The target is a bacterial Uma2 family endonuclease.

Target sequence: MFLAIERHVEANKLGEVFFAPVDVVLDEKNVVQPDLVFVSAANAGLLERRGIIGPPDLLVEIISASSLRRDRYDKRELYARFAVKEYWLADVANRSLEVLTLKPAAYQLLSCATNAGRIRSEVLPGFELDLASLD

Starting binder sequence: QTIEEYFEKNEMTEEEWEEILEAFKELAKDVDSEEAEEVLEELKKAAEKNDSFFQIARLIHKMIRKSKNRKLIRALMKLLHKMRRR

In silico complex, binder last:
Amino acid sequence: MFLAIERHVEANKLGEVFFAPVDVVLDEKNVVQPDLVFVSAANAGLLERRGIIGPPDLLVEIISASSLRRDRYDKRELYARFAVKEYWLADVANRSLEVLTLKPAAYQLLSCATNAGRIRSEVLPGFELDLASLD
Amino acid sequence: QTIEEYFEKNEMTEEEWEEILEAFKELAKDVDSEEAEEVLEELKKAAEKNDSFFQIARLIHKMIRKSKNRKLIRALMKLLHKMRRR
């Protein structure tokens, strides 16, 4: 997944990708450690000397059994509150990937795949990932 | 964690710089000496500029992104992991 996103972002000059460990400062009380972060070129002002300061365009969380409730509910609410444009939930155990896009009231499912199939993204134009290739 | 805690960890001391440089040398023992030296020089330049922890992490991510050397990529990923445990 990271390599696929990295190649697409580099080929199309969309911005910068960071993978864990990475910190994002949403505000004074909310510093988070997502598994992957994408900051678009238009949003490059978030990349300050002190860190990634503010809501990135994309955050990805890889779900584990111990983090399931946190990632599906708590972080989803948090990221929506800070207007993160897309939030992806990757579940390796269930071989699923959900792409959530932010709407005025809450996140809505934009794309998903289980076991096989393709997902798409609005913040990564033209990006397609075949879930069968992740194994 | 709070923004205050994050900013405190983002500052680099001279000792922390030395630890990062030594850690890279150890992690990159199996990497081609020319490639390892190029990375080490970039890290030393960052130290001379008094770059923050985030700026070093961003530099390391950039080097990982552009490298085709799997051994170097592995060494740089381990370095990032080690830096986070400070």
């Amino acid at each position: 997944m990271f390599l696929a996103i990295e190649r697409h972002v580099e080929a199309n000059k969309l911005g910068e990708v960071f993978f864990a460990p990475v910190d994002v400062v949403l505000d004074e009380k909310n510093v988070v450690q997502p598994d992957l972060v994408f900051v678009s070129a238009a949003n490059a002002g978030l990349l300050e000397r002190r860190g990634i300061i503010g809501p990135p365009d994309l955050l990805v969380e890889i779900i584990s059994a111990s983090s399931l409730r946190r990632d599906r509910y708590d972080k989803r609410e948090l990221y929506a509150r800070f207007a993160v444009k897309e939030y992806w939930l990757a579940d390796v155990a269930n071989r699923s990937l959900e792409v959530l896009t932010l709407k005025p009231a809450a996140y809505q499912l934009l794309s998903c795949a289980t076991n096989a199939g393709r997902i798409r993204s609005e913040v990564l134009p033209g990006f397609e990932l075949d879930l069968a290739s992740l194994d | 964690q709070t923004i205050e805690e994050y900013f405190e960890k983002n500052e680099m001391t001279e000792e922390e710089w030395e630890e990062i440089l030594e850690a890279f040398k150890e992690l990159a023992k199996d990497v081609d000496s020319e490639e390892a030296e190029e990375v080490l020089e970039e890290l030393k330049k960052a130290a001379e500029k008094n770059d923050s922890f985030f700026q070093i992490a961003r530099l390391i991510h950039k080097m990982i992104r552009k490298s085709k050397n799997r051994k170097l990529i592995r060494a740089l990923m381990k370095l990032l992991h080690k830096m986070r445990r400070r």

All structures and binding effects described here are predicted by computation, and none has been measured in a lab.

## Step 1: F54->T and R84->M

Swapping F54->T and R84->M in the binder is predicted to weaken binding severely. F54, in helix 4, normally lies against target F18 and loop residues L47, E48, R50, G51 and I52, while R84 in helix 5 rests on target P21. The variant has no reliable docked position. Threonine is probably too small to replace the aromatic ring, though either swap could be responsible. The starting design remains the baseline, the best design so far.

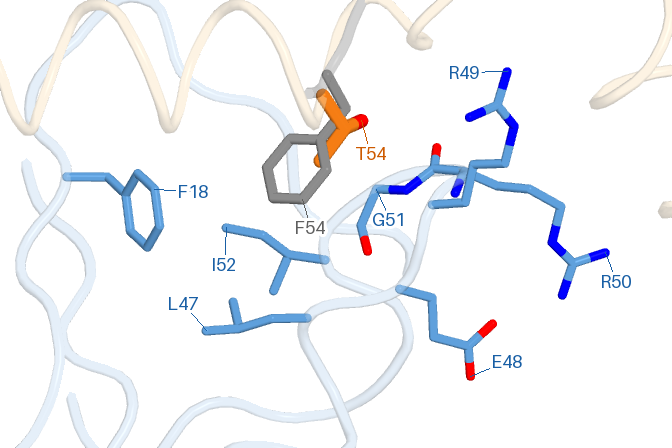
F54->T near target F18 and L47 to I52, with the variant laid onto the earlier pose (old side chain gray, new one orange, target residues blue). In every panel, a dashed line is a polar contact in that particular model; the text counts only contacts that most of the models share.

## Step 2: I3->V and F7->G

With I3->V and F7->G in helix 1, predicted binding is about the same. I3 gives up its packing on target V25 and E28 and its backbone hydrogen bond to E28, and glycine loses F7's contacts with target R50 and I53. New links from binder N10 and E11 to target R49 may compensate. Neither swap is kept.

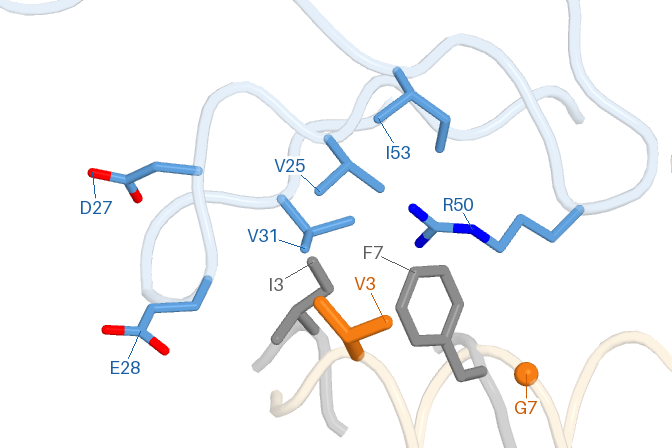
I3->V and F7->G beside target V25, E28, R50 and I53.

## Step 3: R58->M and R84->M

The pair R58->M and R84->M underperforms badly in silico. R58, in helix 4, forms a salt bridge with target E16 and lies along target F18 and L47. Methionine offers a greasy chain but no charge, and the variant finds no convincing pose. Since R84->M also appears in step 1, the loss cannot be pinned on position 58.

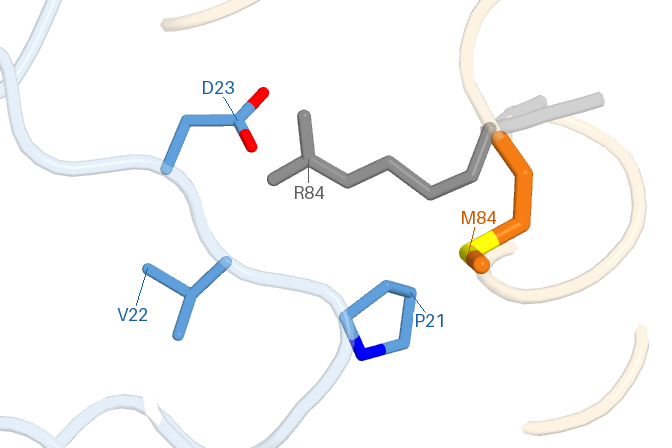
R84->M near target P21, V22 and D23, with the variant laid onto the earlier pose.

## Step 4: N50->W and F54->E

Under N50->W and F54->E, the modelled interface deteriorates drastically. The backbone of binder loop residue N50 had hydrogen bonded to target R49, but now the whole placement is uncertain. Putting a carboxylate where a ring meets target F18 and I52 is likely costly, although the bulky tryptophan may contribute.

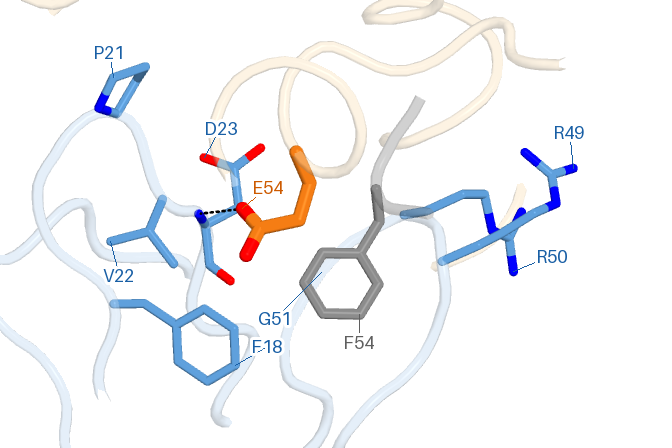
F54->E among target F18, P21, R50 and G51.

## Step 5: Y6->E and F7->Q

Introducing Y6->E and F7->Q makes little difference in silico, and the baseline stays. Y6 had covered target D23, V25, V31, R50 and G51 and hydrogen bonded to the R50 backbone. Glutamate makes no lasting contact, Q7 only grazes R50, and binder I3 loses its packing too. These helix 1 contacts appear more dispensable than their extent suggests.

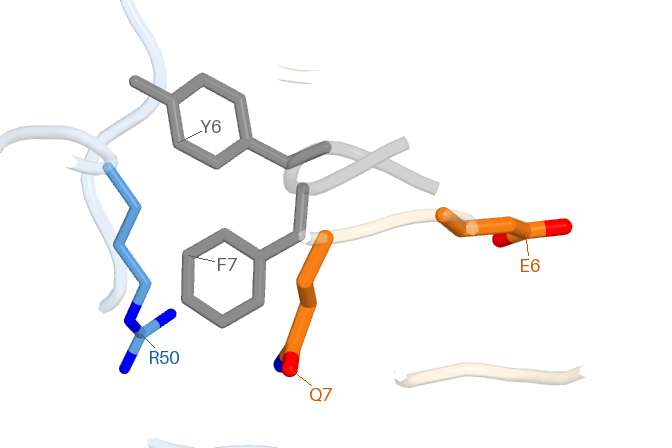
Y6->E and F7->Q near target R50, with the old binder laid onto the new pose.

## Step 6: S52->T and A57->N

Together, S52->T and A57->N are predicted to strengthen binding. In the loop before helix 4, threonine keeps serine's hydrogen bond to the target R49 backbone and adds packing against that residue. In the helix itself, A57 had no steady partner, whereas asparagine reaches the backbone of target P21 with a hydrogen bond.

Both additions plausibly help, since an exposed loop backbone offers polar partners to a side chain of the right length. The pair enters the baseline.

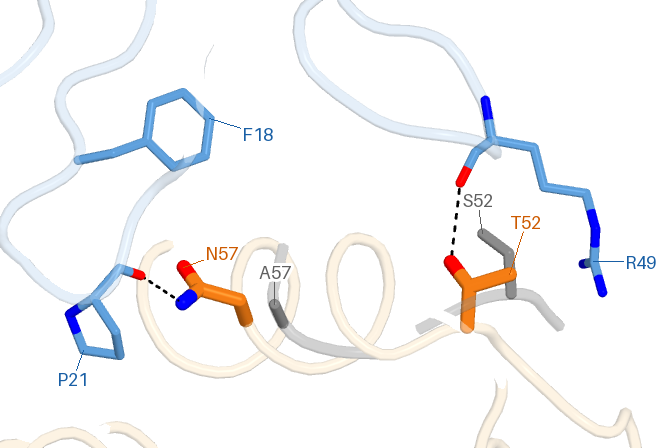
S52->T and A57->N with target F18, P21 and R49.

## Step 7: R58->E and K62->W

The helix 4 swaps R58->E and K62->W are predicted to destabilize the complex greatly. R58 had paired with target E16, which K62 only brushed, and no dependable pose remains. Removing both positive charges and placing an acid beside E16 suggests electrostatic repulsion, though the tryptophan's effect cannot be separated out.

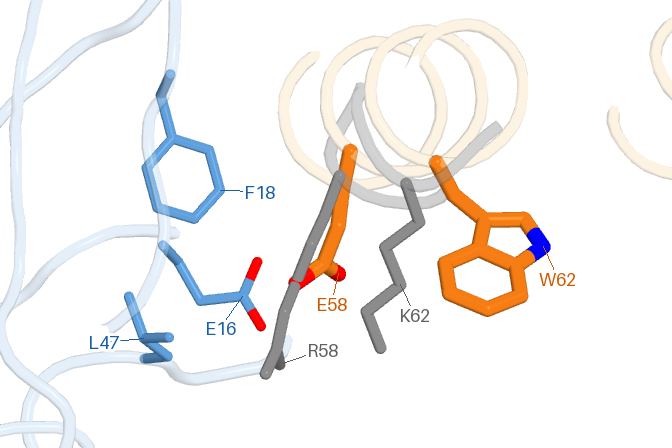
R58->E and K62->W near target E16, F18 and L47.

## Step 8: H61->Y and R65->V

Combining H61->Y and R65->V, further along helix 4, sharply weakens predicted binding. H61 had nestled against target F2, F18 and F19 and hydrogen bonded to the F19 backbone, while tyrosine retains only packing on F19. Valine touches target E6 but cannot form R65's salt bridges to E6 and E10. Binder N57 also loses its bond to target P21, so the larger ring may be shifting the helix.

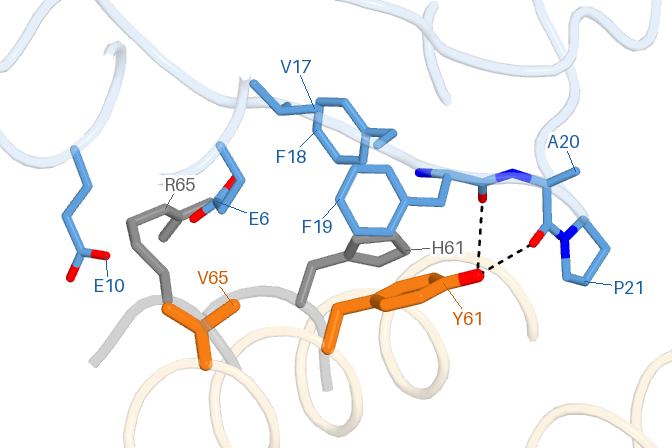
H61->Y and R65->V facing target E6, E10, F18 and F19.

## Step 9: N10->D and D51->L

With N10->D and D51->L, the design underperforms the baseline in silico. N10, in helix 1, had hydrogen bonded to the target R50 backbone, but aspartate hardly touches that residue, perhaps because it lacks the amide's donor group. Leucine loses the faint contact between binder loop residue D51 and target R49. Hydrogen bonds from binder Y6 and Q55 to this target loop also disappear.

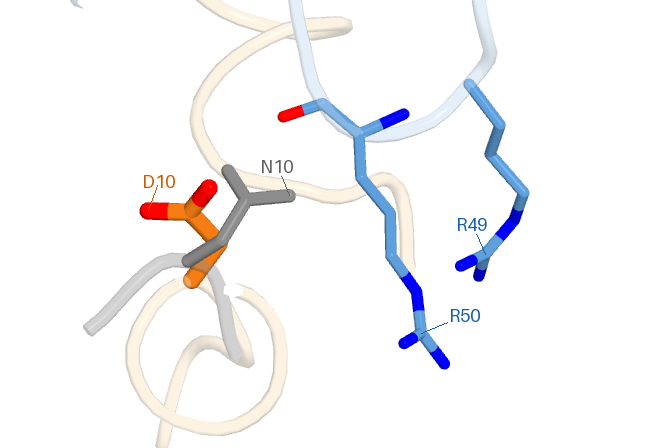
N10->D beside target R49 and R50.

## Step 10: H61->S and R65->P

The modelled interface holds roughly level after H61->S and R65->P, which are not adopted. Serine gives up histidine's packing but keeps the hydrogen bond to the target F19 backbone, now joined by one from binder N57. Proline touches target E6 without any salt bridge. R65's charge therefore looks optional, which makes it an incomplete explanation for step 8.

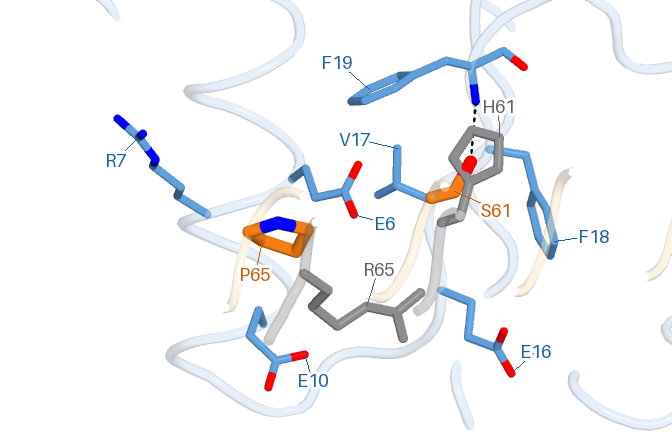
H61->S and R65->P with target E6, E10, F18 and F19.

## Step 11: F7->R and I64->M

The swaps F7->R and I64->M are predicted to destabilize the complex. F7 had leaned on target R50, and arginine now brings a like charge close to it. Methionine, in helix 4, gains packing on target F19 where isoleucine only skimmed target L3 and R7. Because glycine and glutamine were tolerated at position 7, repulsion is a likelier cause than loss of the ring.

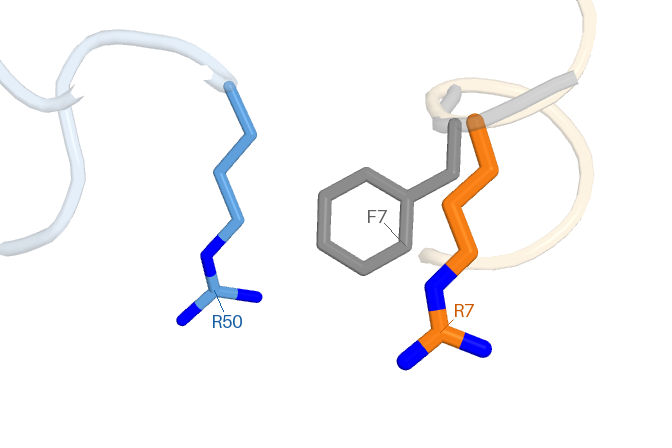
F7->R next to target R50.

## Step 12: L80->Q and R84->Y

Making L80->Q and R84->Y in helix 5 causes the modelled interface to deteriorate. Leucine had packed on target F19, whereas glutamine lies against target P21. Tyrosine keeps R84's contact with P21 and adds a hydrogen bond to target D23. That gain may be outweighed by lost hydrophobic cover on F19, or by binder R58 slipping off target L47.

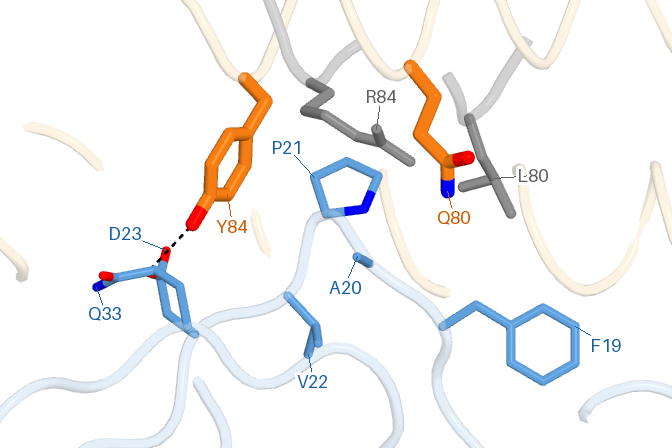
L80->Q and R84->Y around target F19, P21 and D23.

## Step 13: R58->W and I64->D

Predicted binding weakens with R58->W and I64->D. Tryptophan packs on target E16, F18 and L47 but cannot make arginine's salt bridge, and D64 finds no steady partner. Binder H61 also loses contact with target F2 and F18. The pose survives, unlike in the variants carrying M58 or E58, so a large ring may partly stand in for arginine.

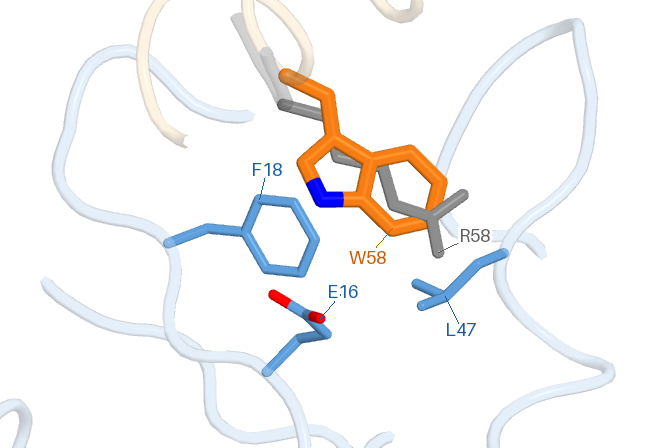
R58->W against target E16, F18 and L47.

## Step 14: Y6->H and D51->T

A design with Y6->H and D51->T performs about as well as the baseline in silico and is set aside. Histidine keeps tyrosine's hydrogen bond to the target R50 backbone and adds one to target D23, while losing contact with target V31. T51 stays clear of the target. The tolerated loss of D51 points toward N10->D in step 9, although leucine at 51 could have its own cost.

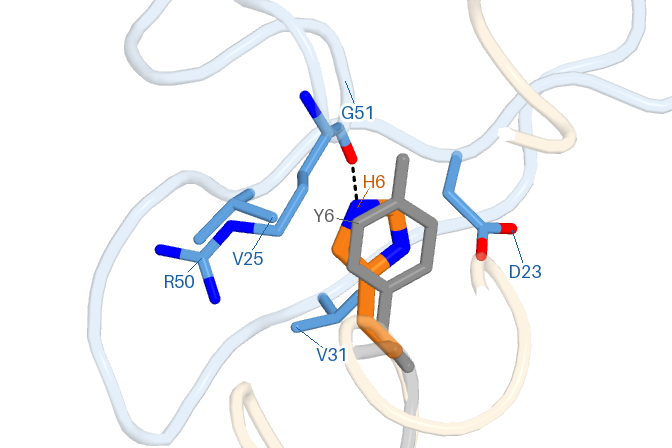
Y6->H among target D23, V25, V31 and R50.

## Step 15: I3->A and K78->A

The modelled interface improves with I3->A and K78->A. Alanine 3 lets go of target V25 but still touches target E28 and forms a backbone hydrogen bond with it. Binder F7 now packs on target V25 and I53, and binder E11 gains a salt bridge to target R49.

A smaller residue may let helix 1 settle differently. Position 78, in helix 5, has no steady target contact before or after, so the contacts cannot reveal its role. Both swaps are carried forward.

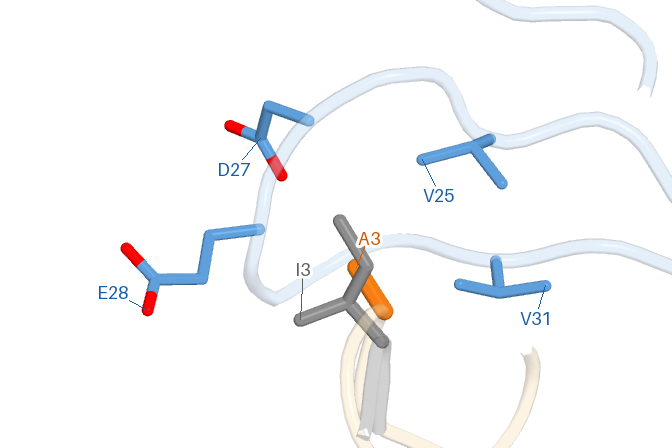
I3->A near target V25, E28 and V31.

## Step 16: Y6->A and N10->Q

Adding Y6->A and N10->Q is predicted to stabilize the complex. Of tyrosine's broad footprint, alanine retains only target V31. Glutamine trades asparagine's bond with the target R50 backbone for a hydrogen bond to target D23 and packing on R50. Binder F54 also gains contact with target V22 and R50.

Removing the ring may make room for the longer amide to reach D23, though neither swap is tested alone. This becomes the baseline.

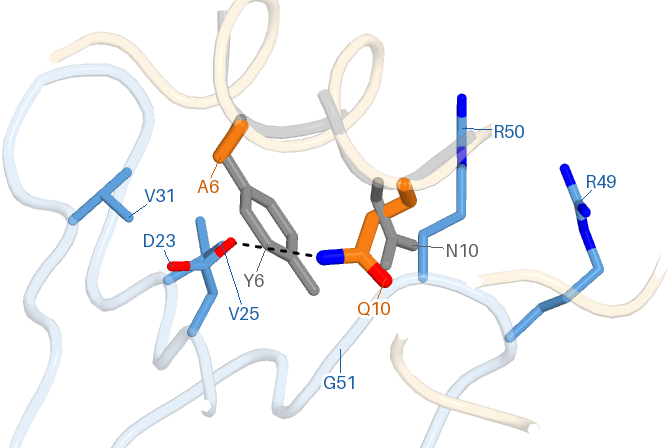
Y6->A and N10->Q with target D23, V31 and R50.

## Step 17: E11->D and H61->S

Predicted binding scarcely moves with E11->D and H61->S, so the baseline stands. The shorter acid, in the loop after helix 1, switches its salt bridge from target R49 to R50. Serine makes only glancing contacts this time, but binder N57 bonds to the target F19 backbone and binder I64 packs on F19. Neighbors apparently cover for the missing histidine.

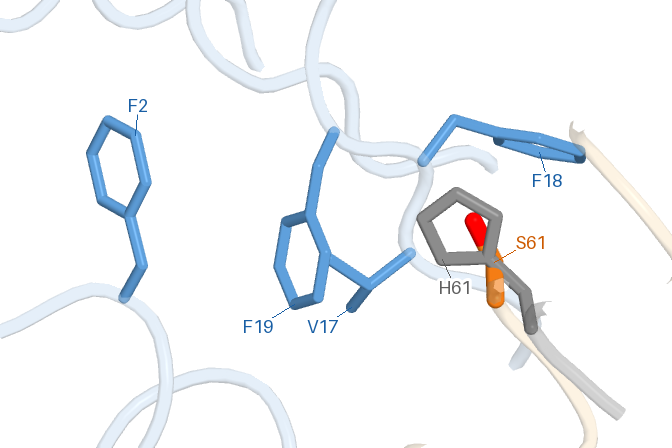
H61->S near target F2, F18 and F19.

## Step 18: H61->L and R84->Y

The combination of H61->L and R84->Y underperforms in silico. Leucine only grazes target V17 and F18 and cannot replace histidine's hydrogen bond to F19. Tyrosine bonds to the target P21 backbone but loses R84's packing on target A20, and binder Q10 loses its bond to target D23. Both variants containing Y84 fall short, though each carries another swap.

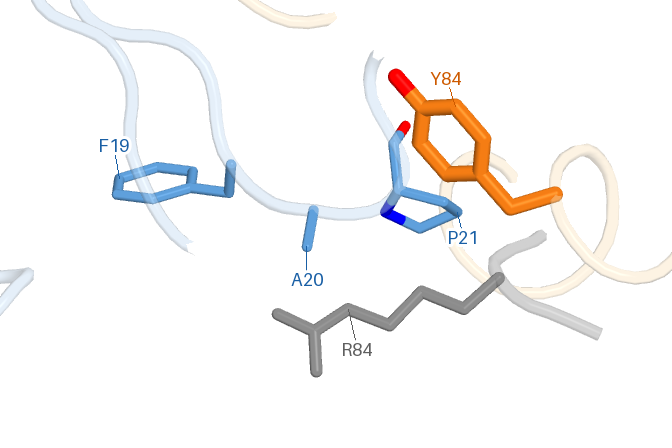
R84->Y beside target F19, A20 and P21.

## The final design

The best design is the baseline from step 16, carrying I3->A, Y6->A, N10->Q, S52->T, A57->N and K78->A. It is predicted to bind far more strongly than the starting design, with a confidently modelled interface.

Final binder sequence: QTAEEAFEKQEMTEEEWEEILEAFKELAKDVDSEEAEEVLEELKKAAEKNDTFFQINRLIHKMIRKSKNRKLIRALMALLHKMRRR

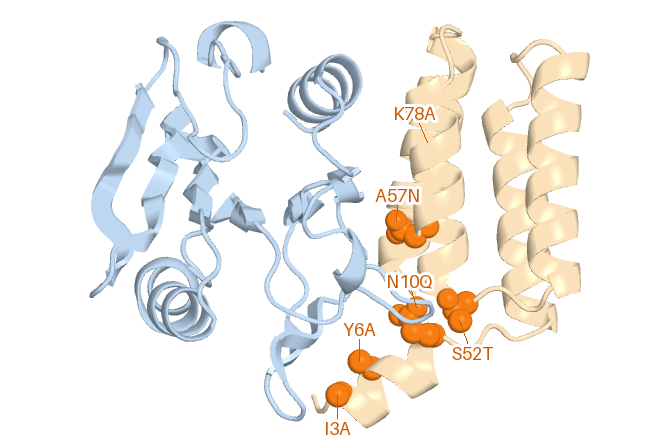
The whole final complex, with the target pale blue, the binder pale orange and the side chains that differ from the start as orange spheres.

## What this target wants

The predictions favor an interface centered on binder helix 4, with an aromatic F54 against target F18 and the E48 to I52 loop, and R58 supplying both a charge for target E16 and packing on F18 and L47. Nearby, they favor T52 and N57, whose polar side chains reach the target backbone at R49 and P21. Position 61 accepts histidine or serine, and the salt bridges from R65 appear optional.

In helix 1, the favored arrangement has alanines at 3 and 6, glutamine at 10 to reach target D23, and an acid just beyond at 11 for target R49 or R50. In helix 5, it retains L80 on target F19 and R84 on target P21.

Because swaps come in pairs, the cautions are inferences. The predictions argue against small polar or acidic residues at 54, losing arginine at 58, tyrosine or leucine at 61, methionine or tyrosine at 84, aspartate at 10, and a positive charge at 7 beside target R50.